Biochemist: Which surface of the target does this nanobody cover? The target is an ABC transporter family protein from Hyphomicrobiales, possibly just one domain of it.

Target sequence: MLDEKDISAVARRSVAQRVAFVEQHATTNANLKVMDVVRLGRFAHRSMFSGWTIVDETAVQDAIERTGMTAKKNEQWQSLSGGEKQRAHIARALAQTPKELILDEPTNHLDVQHQMSLLKLVCGLPITSIIALHDLNHAAMFCDELIVMLSGKVVASGTPEEVINENILKEVFSIDARVEPSPYTGRPHIHYLK

Starting nanobody: QVQLQESGGGLVQAGGSLRLSCAASGSISSDYILTWYRQAPGKQREWVATMLSDVLKEYASSVEGRFTLSRDNAKNTVYLQMNSLKPEDTAVYYCNLYDNGVNYWGQGTQVTVSS

Structure prediction before any mutation:
């Protein structure tokens, strides 16, 4: 059971084995290609590996395309930016052909450009994504539904419009703020106050 | 066109070693995937090992720790080093090469492990 709190919401679950985003460590003497990292997604599946087939290769190529990594698939892992490494890790998870994707603070250590690019990518995926985000304005902008947790309990859930208000920000996050609709998206925008 | 030639099979005592070779003739890409399968008499063909790259290699649990894949790119040949052989490793061993959407198969090589 998770006891972490975040308005951008994460339902962190120890039960689901169908969706895992797992980083892999390279060997000391090996420099993996992006395509090799994505191919590892086929081995993380719980079923017995019965050899490599066209189904496996199709899943890998589709994952590379969906994450915008086609031009980089033959690049060495060490040459990738942090944002590109995150895209490759998402591609590896997609290669498992999951029903759901869980991302734990996937924008950590990225600059704003890469954060926005990654969140746009995840929003465009044709599967359900559950994302832990620390940036409340990103959560409002990119997520369809939010879950706010406090002490391991759900205290609010719904659309960004239903969840994000000045009372929740004050009571759950101890933040003084004004909330108004964004003129660009219509979704709540949070103006932090000193 | 690509053709595969397996070799290195034979009769060996339990605990012994053999090295199988799968040599490819013709033009293959640097991204080919090579898989070893085996089929014992009266049993279904089973997966043994796959080489995805020089770094990424996967093995069936029944052979992990005993079998090792390697390759010699100058000869377009992939090797399966089989150590600590057991009677249950007795089978015809086949190599399969997947390259550019096409599967190629060898004819197989017999491995017999006597107790």
């Amino acid at each position: 059971m998770l006891d972490e709190k975040d308005i951008s919401a994460v339902a962190r679950r120890s039960v689901a084995q169908r969706v895992a985003f797992v980083e892999q460590h390279a060997t000391t003497n090996a420099n993996l290609k992006v395509m090799d990292v994505v191919r590892l997604g086929r081995f993380a599946h719980r079923s017995m590996f019965s050899g490599w087939t066209i189904v496996d290769e199709t899943a890998v190529q589709d994952a590379i395309e969906r994450t915008g990594m086609t031009a980089k698939k033959n690049e060495q892992w060490q040459s990738l930016s942090g944002g590109e490494k995150q895209r490759a890790h998402i591609a590896r998870a997609l290669a498992q052909t999951p029903k759901e994707l869980i991302l734990d603070e996937p924008t950590n250590h990225l600059d704003v450009q890469h954060q926005m690019s990654l969140l746009k990518l995840v929003c465009g995926l044709p599967i359900t994504s559950i994302i832990a985000l620390h940036d409340l304005n990103h959560a409002a902008m990119f997520c369809d539904e939010l879950i706010v947790m406090l002490s391991g309990k759900v205290v609010a859930s719904g659309t960004p419009e239903e969840v994000i208000n000045e009372n929740i920000l004050k009571e759950v996050f101890s933040i003084d703020a004004r909330v108004e609709p964004s003129p660009y998206t219509g979704r709540p925008h949070i103006h932090y106050l000193k | 066109q690509v053709q595969l030639q397996e070799s290195g099979g034979g009769l060996v005592q339990a605990g012994g070693s053999l090295r199988l070779s799968c040599a490819a003739s013709g033009s293959i890409s640097s991204d080919y995937i090579l898989t070893w399968y085996r089929q014992a008499p009266g049993k279904q063909r089973e997966w043994v090992a796959t080489m995805l790259s020089d770094v990424l290699k996967e093995y069936a649990s029944s052979v992990e720790g005993r079998f090792t894949l390697s390759r010699d790119n100058a000869k377009n040949t992939v090797y399966l080093q089989m150590n600590s052989l057991k009677p249950e490793d007795t089978a015809v061993y086949y190599c399969n090469l997947y390259d550019n959407g096409v599967n190629y198969w060898g004819q197989g090589t017999q491995v017999t492990v006597s107790s």

Structural biologist: It covers a helix bearing the target's Asp36, Arg39, Leu40 and Phe43, along with loops carrying Leu32, Lys33 and Trp52. Numbering is sequential along each chain, with no antibody scheme. Every structure and outcome here is a computed prediction, untested by experiment.

Biochemist: What do T50R and L52P do together in CDR2?

Structural biologist: They are expected to reduce affinity. The binder's Thr50 has no consistent contact, but Leu52 rests against the target's Phe43, and the edited nanobody cannot be placed reliably. Proline may distort the backbone, or arginine may crowd the interface.

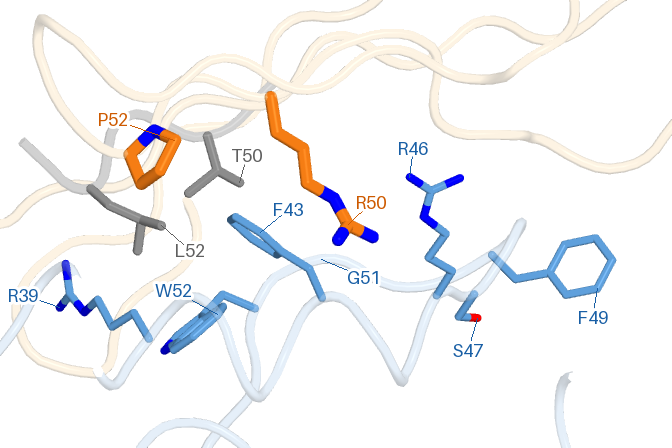
L52P and T50R near the target's Arg39, Phe43 and Trp52, with old side chains gray, new ones orange and target residues blue. These views use one predicted model apiece and draw its polar contacts as dashes; the text goes by what most predictions agree on, which may be fewer bonds.

Biochemist: What about I33V in CDR1?

Structural biologist: That design is expected to be a weaker binder than the start. The binder's Ile33 lies against the target's Arg39 and Trp52, while with valine the pose is uncertain. Losing a methyl group may remove packing that this version of the interface needs.

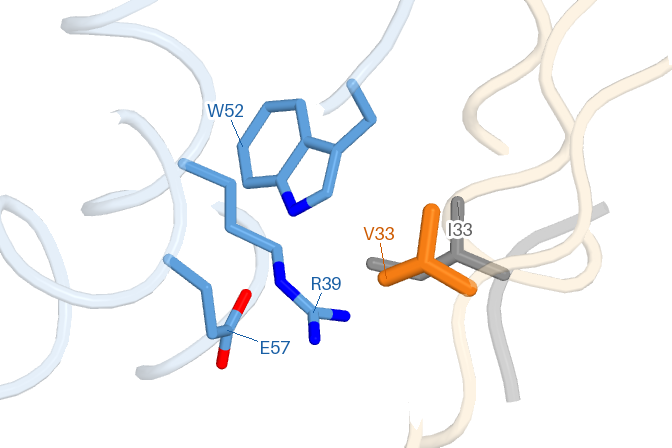
I33V beside the target's Arg39, Trp52 and Glu57.

Biochemist: And S53H in CDR2 with Y98L in CDR3?

Structural biologist: The pair is disfavored by the calculation. The binder's Ser53 has no steady partner and Tyr98 only grazes the target's Glu57. No dependable pose emerges afterward, and such sparse contacts do not explain why.

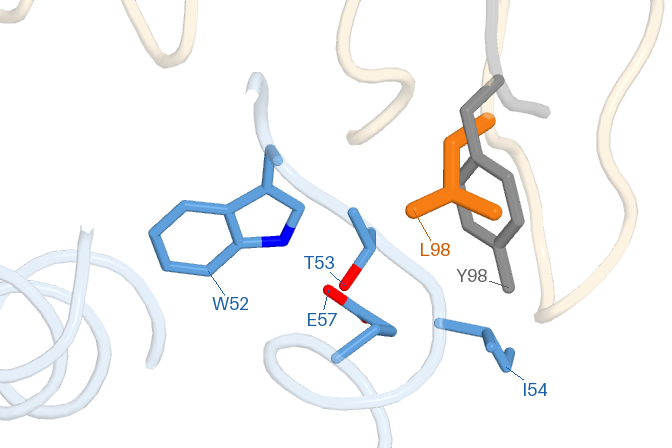
Y98L near the target's Trp52, Thr53, Ile54 and Glu57.

Biochemist: How do I33F, L52F and E58D fare?

Structural biologist: They are predicted to destabilize the complex. Originally Ile33 meets the target's Arg39 and Trp52, while Leu52 and Glu58 of CDR2 meet its Phe43. The variant has no clear placement, perhaps because the rings are too bulky or the aspartate too short.

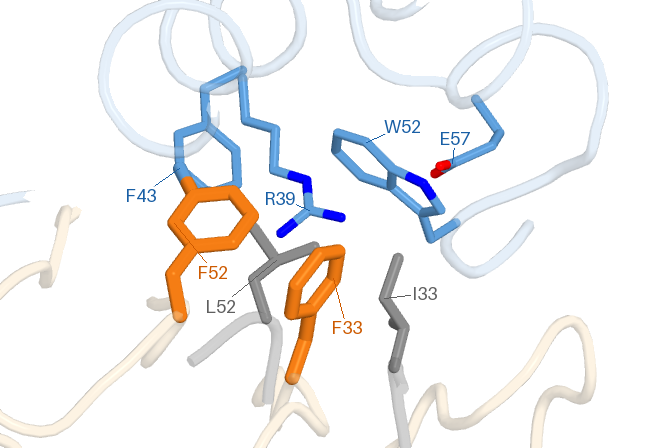
L52F and I33F among the target's Arg39, Phe43 and Trp52.

Biochemist: What happens with I33V, E58I and Y98F?

Structural biologist: This design is expected to be a stronger binder, and it becomes the current lead. Where tyrosine only brushes Glu57, Phe98 lies against the target's Trp52, Thr53, Ile54 and Glu57. Ile58 keeps the contact with the target's Phe43, offering that ring a hydrocarbon instead of a charge. Val33 retains the target's Trp52 but loses Arg39, and the binder's Leu56 loses the target's Leu32. Better nonpolar packing plausibly outweighs those losses, though no single edit can take the credit.

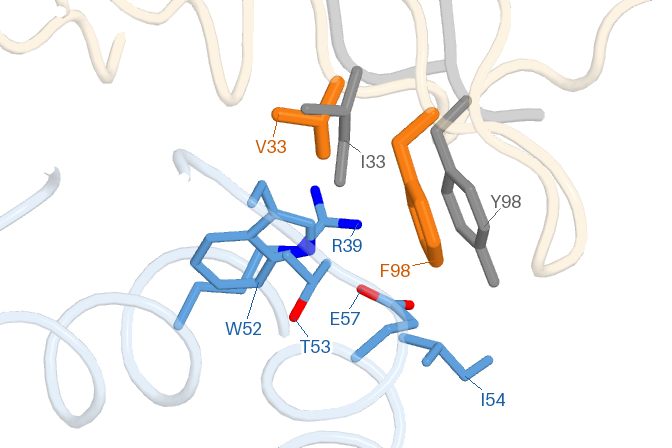
Y98F and I33V with the target's Arg39, Trp52, Thr53, Ile54 and Glu57.

Biochemist: From there, what about D31V, L52I and F98V?

Structural biologist: They are predicted to be severely damaging. In the current lead, Asp31 of CDR1 touches the target's Met35, and Phe98 covers the patch around its Trp52. Leu52 contacts the target's Phe43 and Trp52, with a backbone hydrogen bond to Arg39. The variant has no trustworthy pose; these beta-branched residues may be the wrong shape despite being hydrophobic.

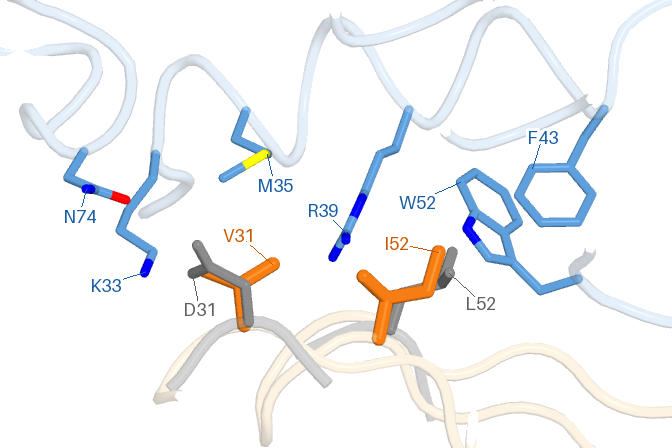
D31V and L52I overlaid on the earlier design's pose, near the target's Lys33, Met35, Arg39 and Phe43.

Biochemist: And L52H, I58L and F98Y?

Structural biologist: That combination is expected to reduce affinity sharply. Leu52 and Ile58 share the target's Phe43, and Leu52 and Phe98 share its Trp52, but the edited binder has no settled position. Adding a polar ring and a hydroxyl to this nonpolar surface may be costly, as may reshaping position 58.

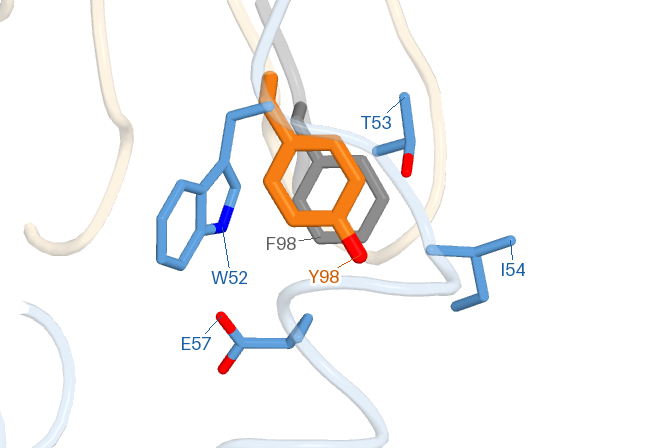
F98Y beside the target's Trp52, Thr53, Ile54 and Glu57.

Biochemist: What does S53F do alone?

Structural biologist: It is strongly disfavored by the calculation. The binder's Ser53 just reaches the target's Asp36, and with phenylalanine the pose becomes unreliable. A large nonpolar ring probably fits poorly beside that carboxylate.

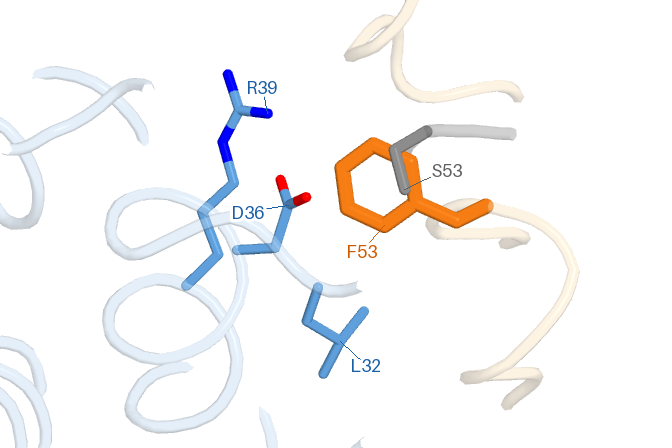
S53F near the target's Leu32, Asp36 and Arg39.

Biochemist: And V33W?

Structural biologist: It is predicted to be damaging. The binder's Val33 sits against the target's Trp52, whereas the tryptophan variant cannot be positioned with confidence. There may be too little room for another indole.

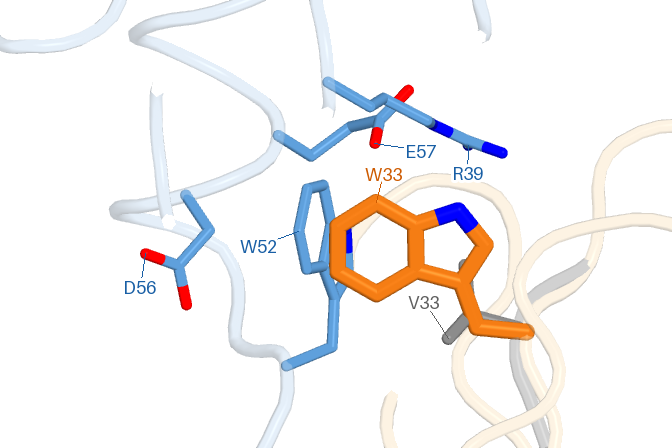
V33W overlaid on the earlier design's pose, near the target's Arg39, Trp52 and Glu57.

Biochemist: How does V55A in CDR2 come out?

Structural biologist: It is predicted to stabilize the complex and joins the current lead. Val55 rests on the target's Leu32, while alanine only skims Asn31 and Leu32. Elsewhere, the binder's Glu64 gains a salt bridge to the target's Arg46, and its Asn103 meets the target's Thr53. The smaller side chain may let the nanobody settle differently.

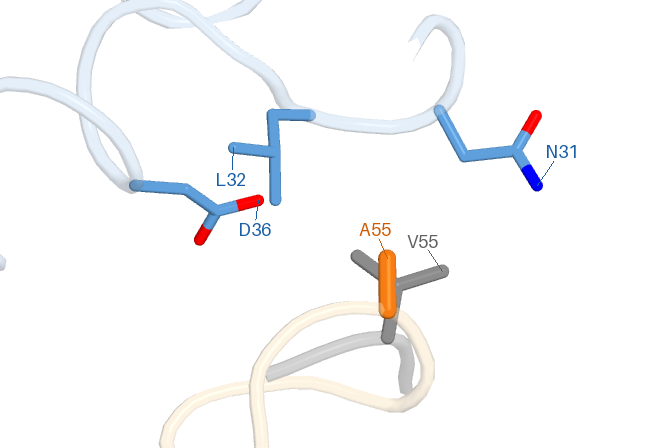
V55A beside the target's Asn31, Leu32 and Asp36.

Biochemist: What about S30D in CDR1 with L56A in CDR2?

Structural biologist: The pair is expected to enhance affinity, and both edits carry forward. Position 30 has no consistent contact either way. Leu56 lies on the target's Leu32, Asp36 and Leu40, whereas alanine hardly reaches the first two. Meanwhile, the binder's Asp31 gains a salt bridge to the target's Lys33, contact with Met35 and a backbone hydrogen bond to Arg39, although Asn103 loses its packing on the target's Thr53. Trimming CDR2 might help CDR1 seat, but neither edit is tested alone.

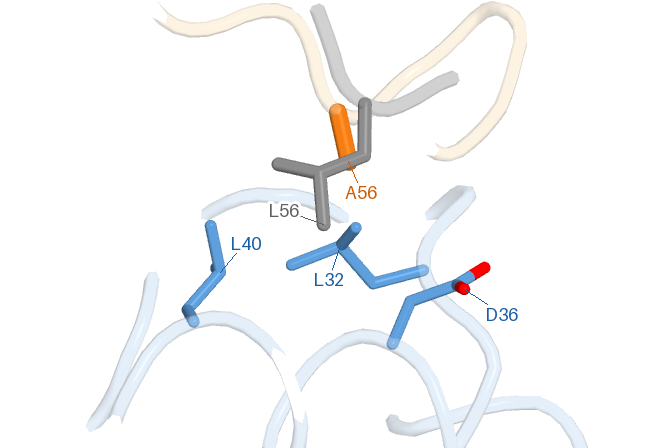
L56A with the target's Leu32, Asp36 and Leu40.

Biochemist: What follows from V33K, I58T and F98I?

Structural biologist: The design is expected to be a much weaker binder. In the current lead, Val33 and Phe98 both touch the target's Trp52, and Ile58 spans its Leu40, Phe43 and Arg46. No convincing pose remains. Likely liabilities include a lysine near the target's Arg39, a polar threonine against Phe43 and the lost aromatic ring.

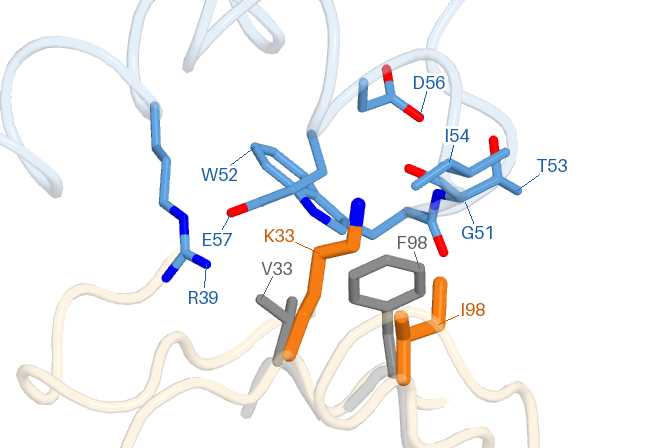
F98I and V33K overlaid on the earlier design's pose, near the target's Arg39, Trp52, Ile54 and Glu57.

Biochemist: And A55Q with I58Y?

Structural biologist: They are predicted to destabilize the complex greatly. Ala55 now nestles against the target's Asn31 and Leu32, and Ile58 against its Leu40, Phe43 and Arg46. The variant's placement is doubtful. Both replacements are larger and more polar, so either could disturb the fit.

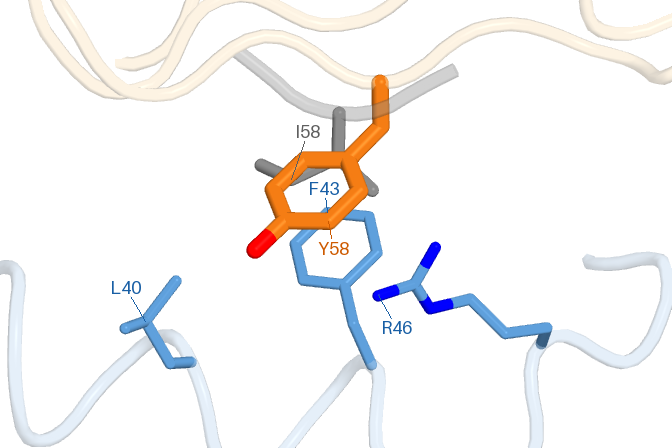
I58Y among the target's Leu40, Phe43 and Arg46.

Biochemist: What about L52S by itself?

Structural biologist: It is expected to reduce affinity substantially. The binder's Leu52 fits among the target's Arg39, Leu40, Phe43 and Trp52, and serine yields no reliable arrangement. A small polar group probably leaves that largely hydrophobic hollow unfilled.

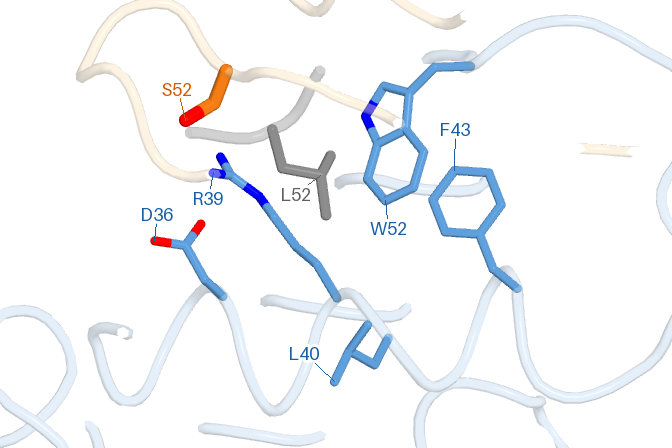
L52S with the target's Arg39, Leu40, Phe43 and Trp52.

Biochemist: What does V33I do, restoring the starting residue?

Structural biologist: It is disfavored by the calculation. Isoleucine keeps the target's Trp52 and adds Arg39, so the contacts alone do not explain it. The starting design prefers isoleucine and this one valine, which suggests that the best size depends on the surrounding residues.

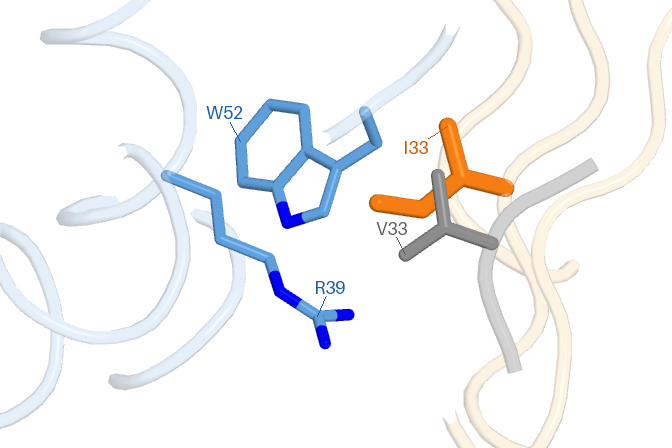
V33I beside the target's Arg39 and Trp52.

Biochemist: And L52W?

Structural biologist: That edit is predicted to be highly damaging. Leucine's fit against the target's Arg39, Leu40, Phe43 and Trp52 gives way to an uncertain pose. Tryptophan is hydrophobic too, but probably overfills the space.

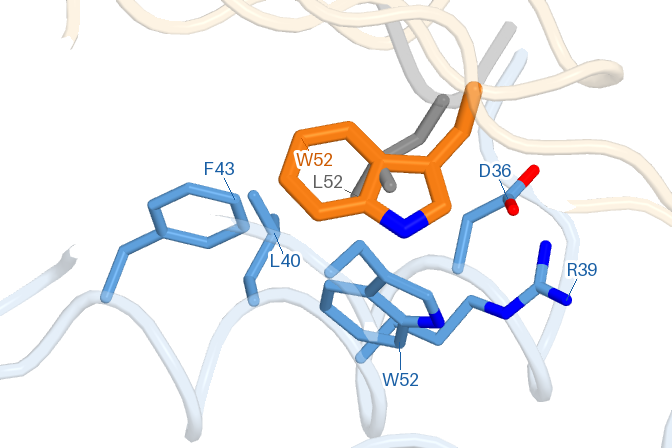
L52W overlaid on the earlier design's pose, among the target's Arg39, Leu40, Phe43 and Trp52.

Biochemist: How about A55V with G101D in CDR3?

Structural biologist: They are predicted to be tolerated, with essentially no change, so the current lead stays. Val55 keeps the target's Leu32 but not Asn31, and Asp101 rests on its Ile54, which glycine scarcely reaches. The binder's Ser53 loses a hydrogen bond to the target's Asp36. Gains and losses may cancel.

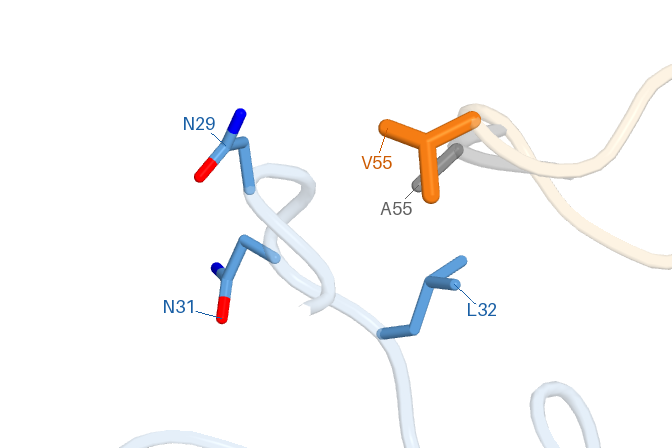
A55V near the target's Asn29, Asn31 and Leu32.

Biochemist: Which design is best overall?

Structural biologist: The one carrying S30D, I33V, V55A, L56A, E58I and Y98F. It is expected to be a much stronger binder than the start, though confidence in its modelled interface is moderate.

Final sequence: QVQLQESGGGLVQAGGSLRLSCAASGSISDDYVLTWYRQAPGKQREWVATMLSDAAKIYASSVEGRFTLSRDNAKNTVYLQMNSLKPEDTAVYYCNLFDNGVNYWGQGTQVTVSS

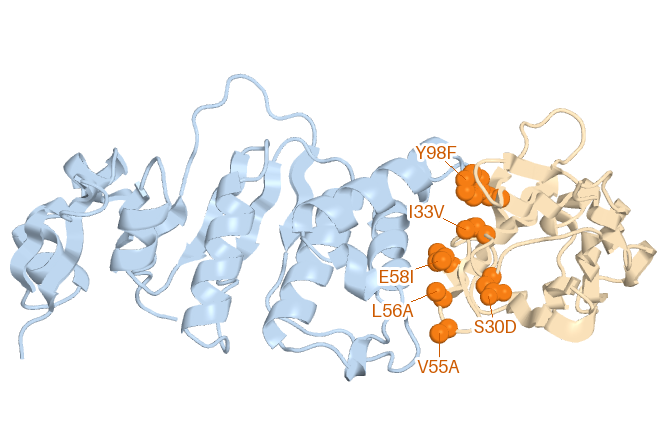
The whole final complex, with the target pale blue, the binder pale orange and side chains that differ from the start as orange spheres.

Biochemist: So what does this target want from a binder?

Structural biologist: The predictions favor closely fitted nonpolar side chains around the target's Phe43 and Trp52. On the binder, that means leucine at 52 touching both rings, a compact valine at 33 in this background, isoleucine at 58 and phenylalanine at 98, though the last two are supported only by combined edits. The framework helps, with Trp47 against the target's Phe43, Arg46 and Phe49, and Tyr37 against its Ser50 and Gly51.

Around that core, they favor polar partners: the binder's Asp31, Ser53 and Glu64 pair with the target's Lys33, Asp36 and Arg46, respectively. Alanine suits binder positions 55 and 56, although valine at 55 is tolerated alongside G101D, and L56A appears only with S30D. The predictions argue against bulky aromatics at 33, 52 and 53, a small polar residue at 52, and combinations that bring charge or polarity into the nonpolar core.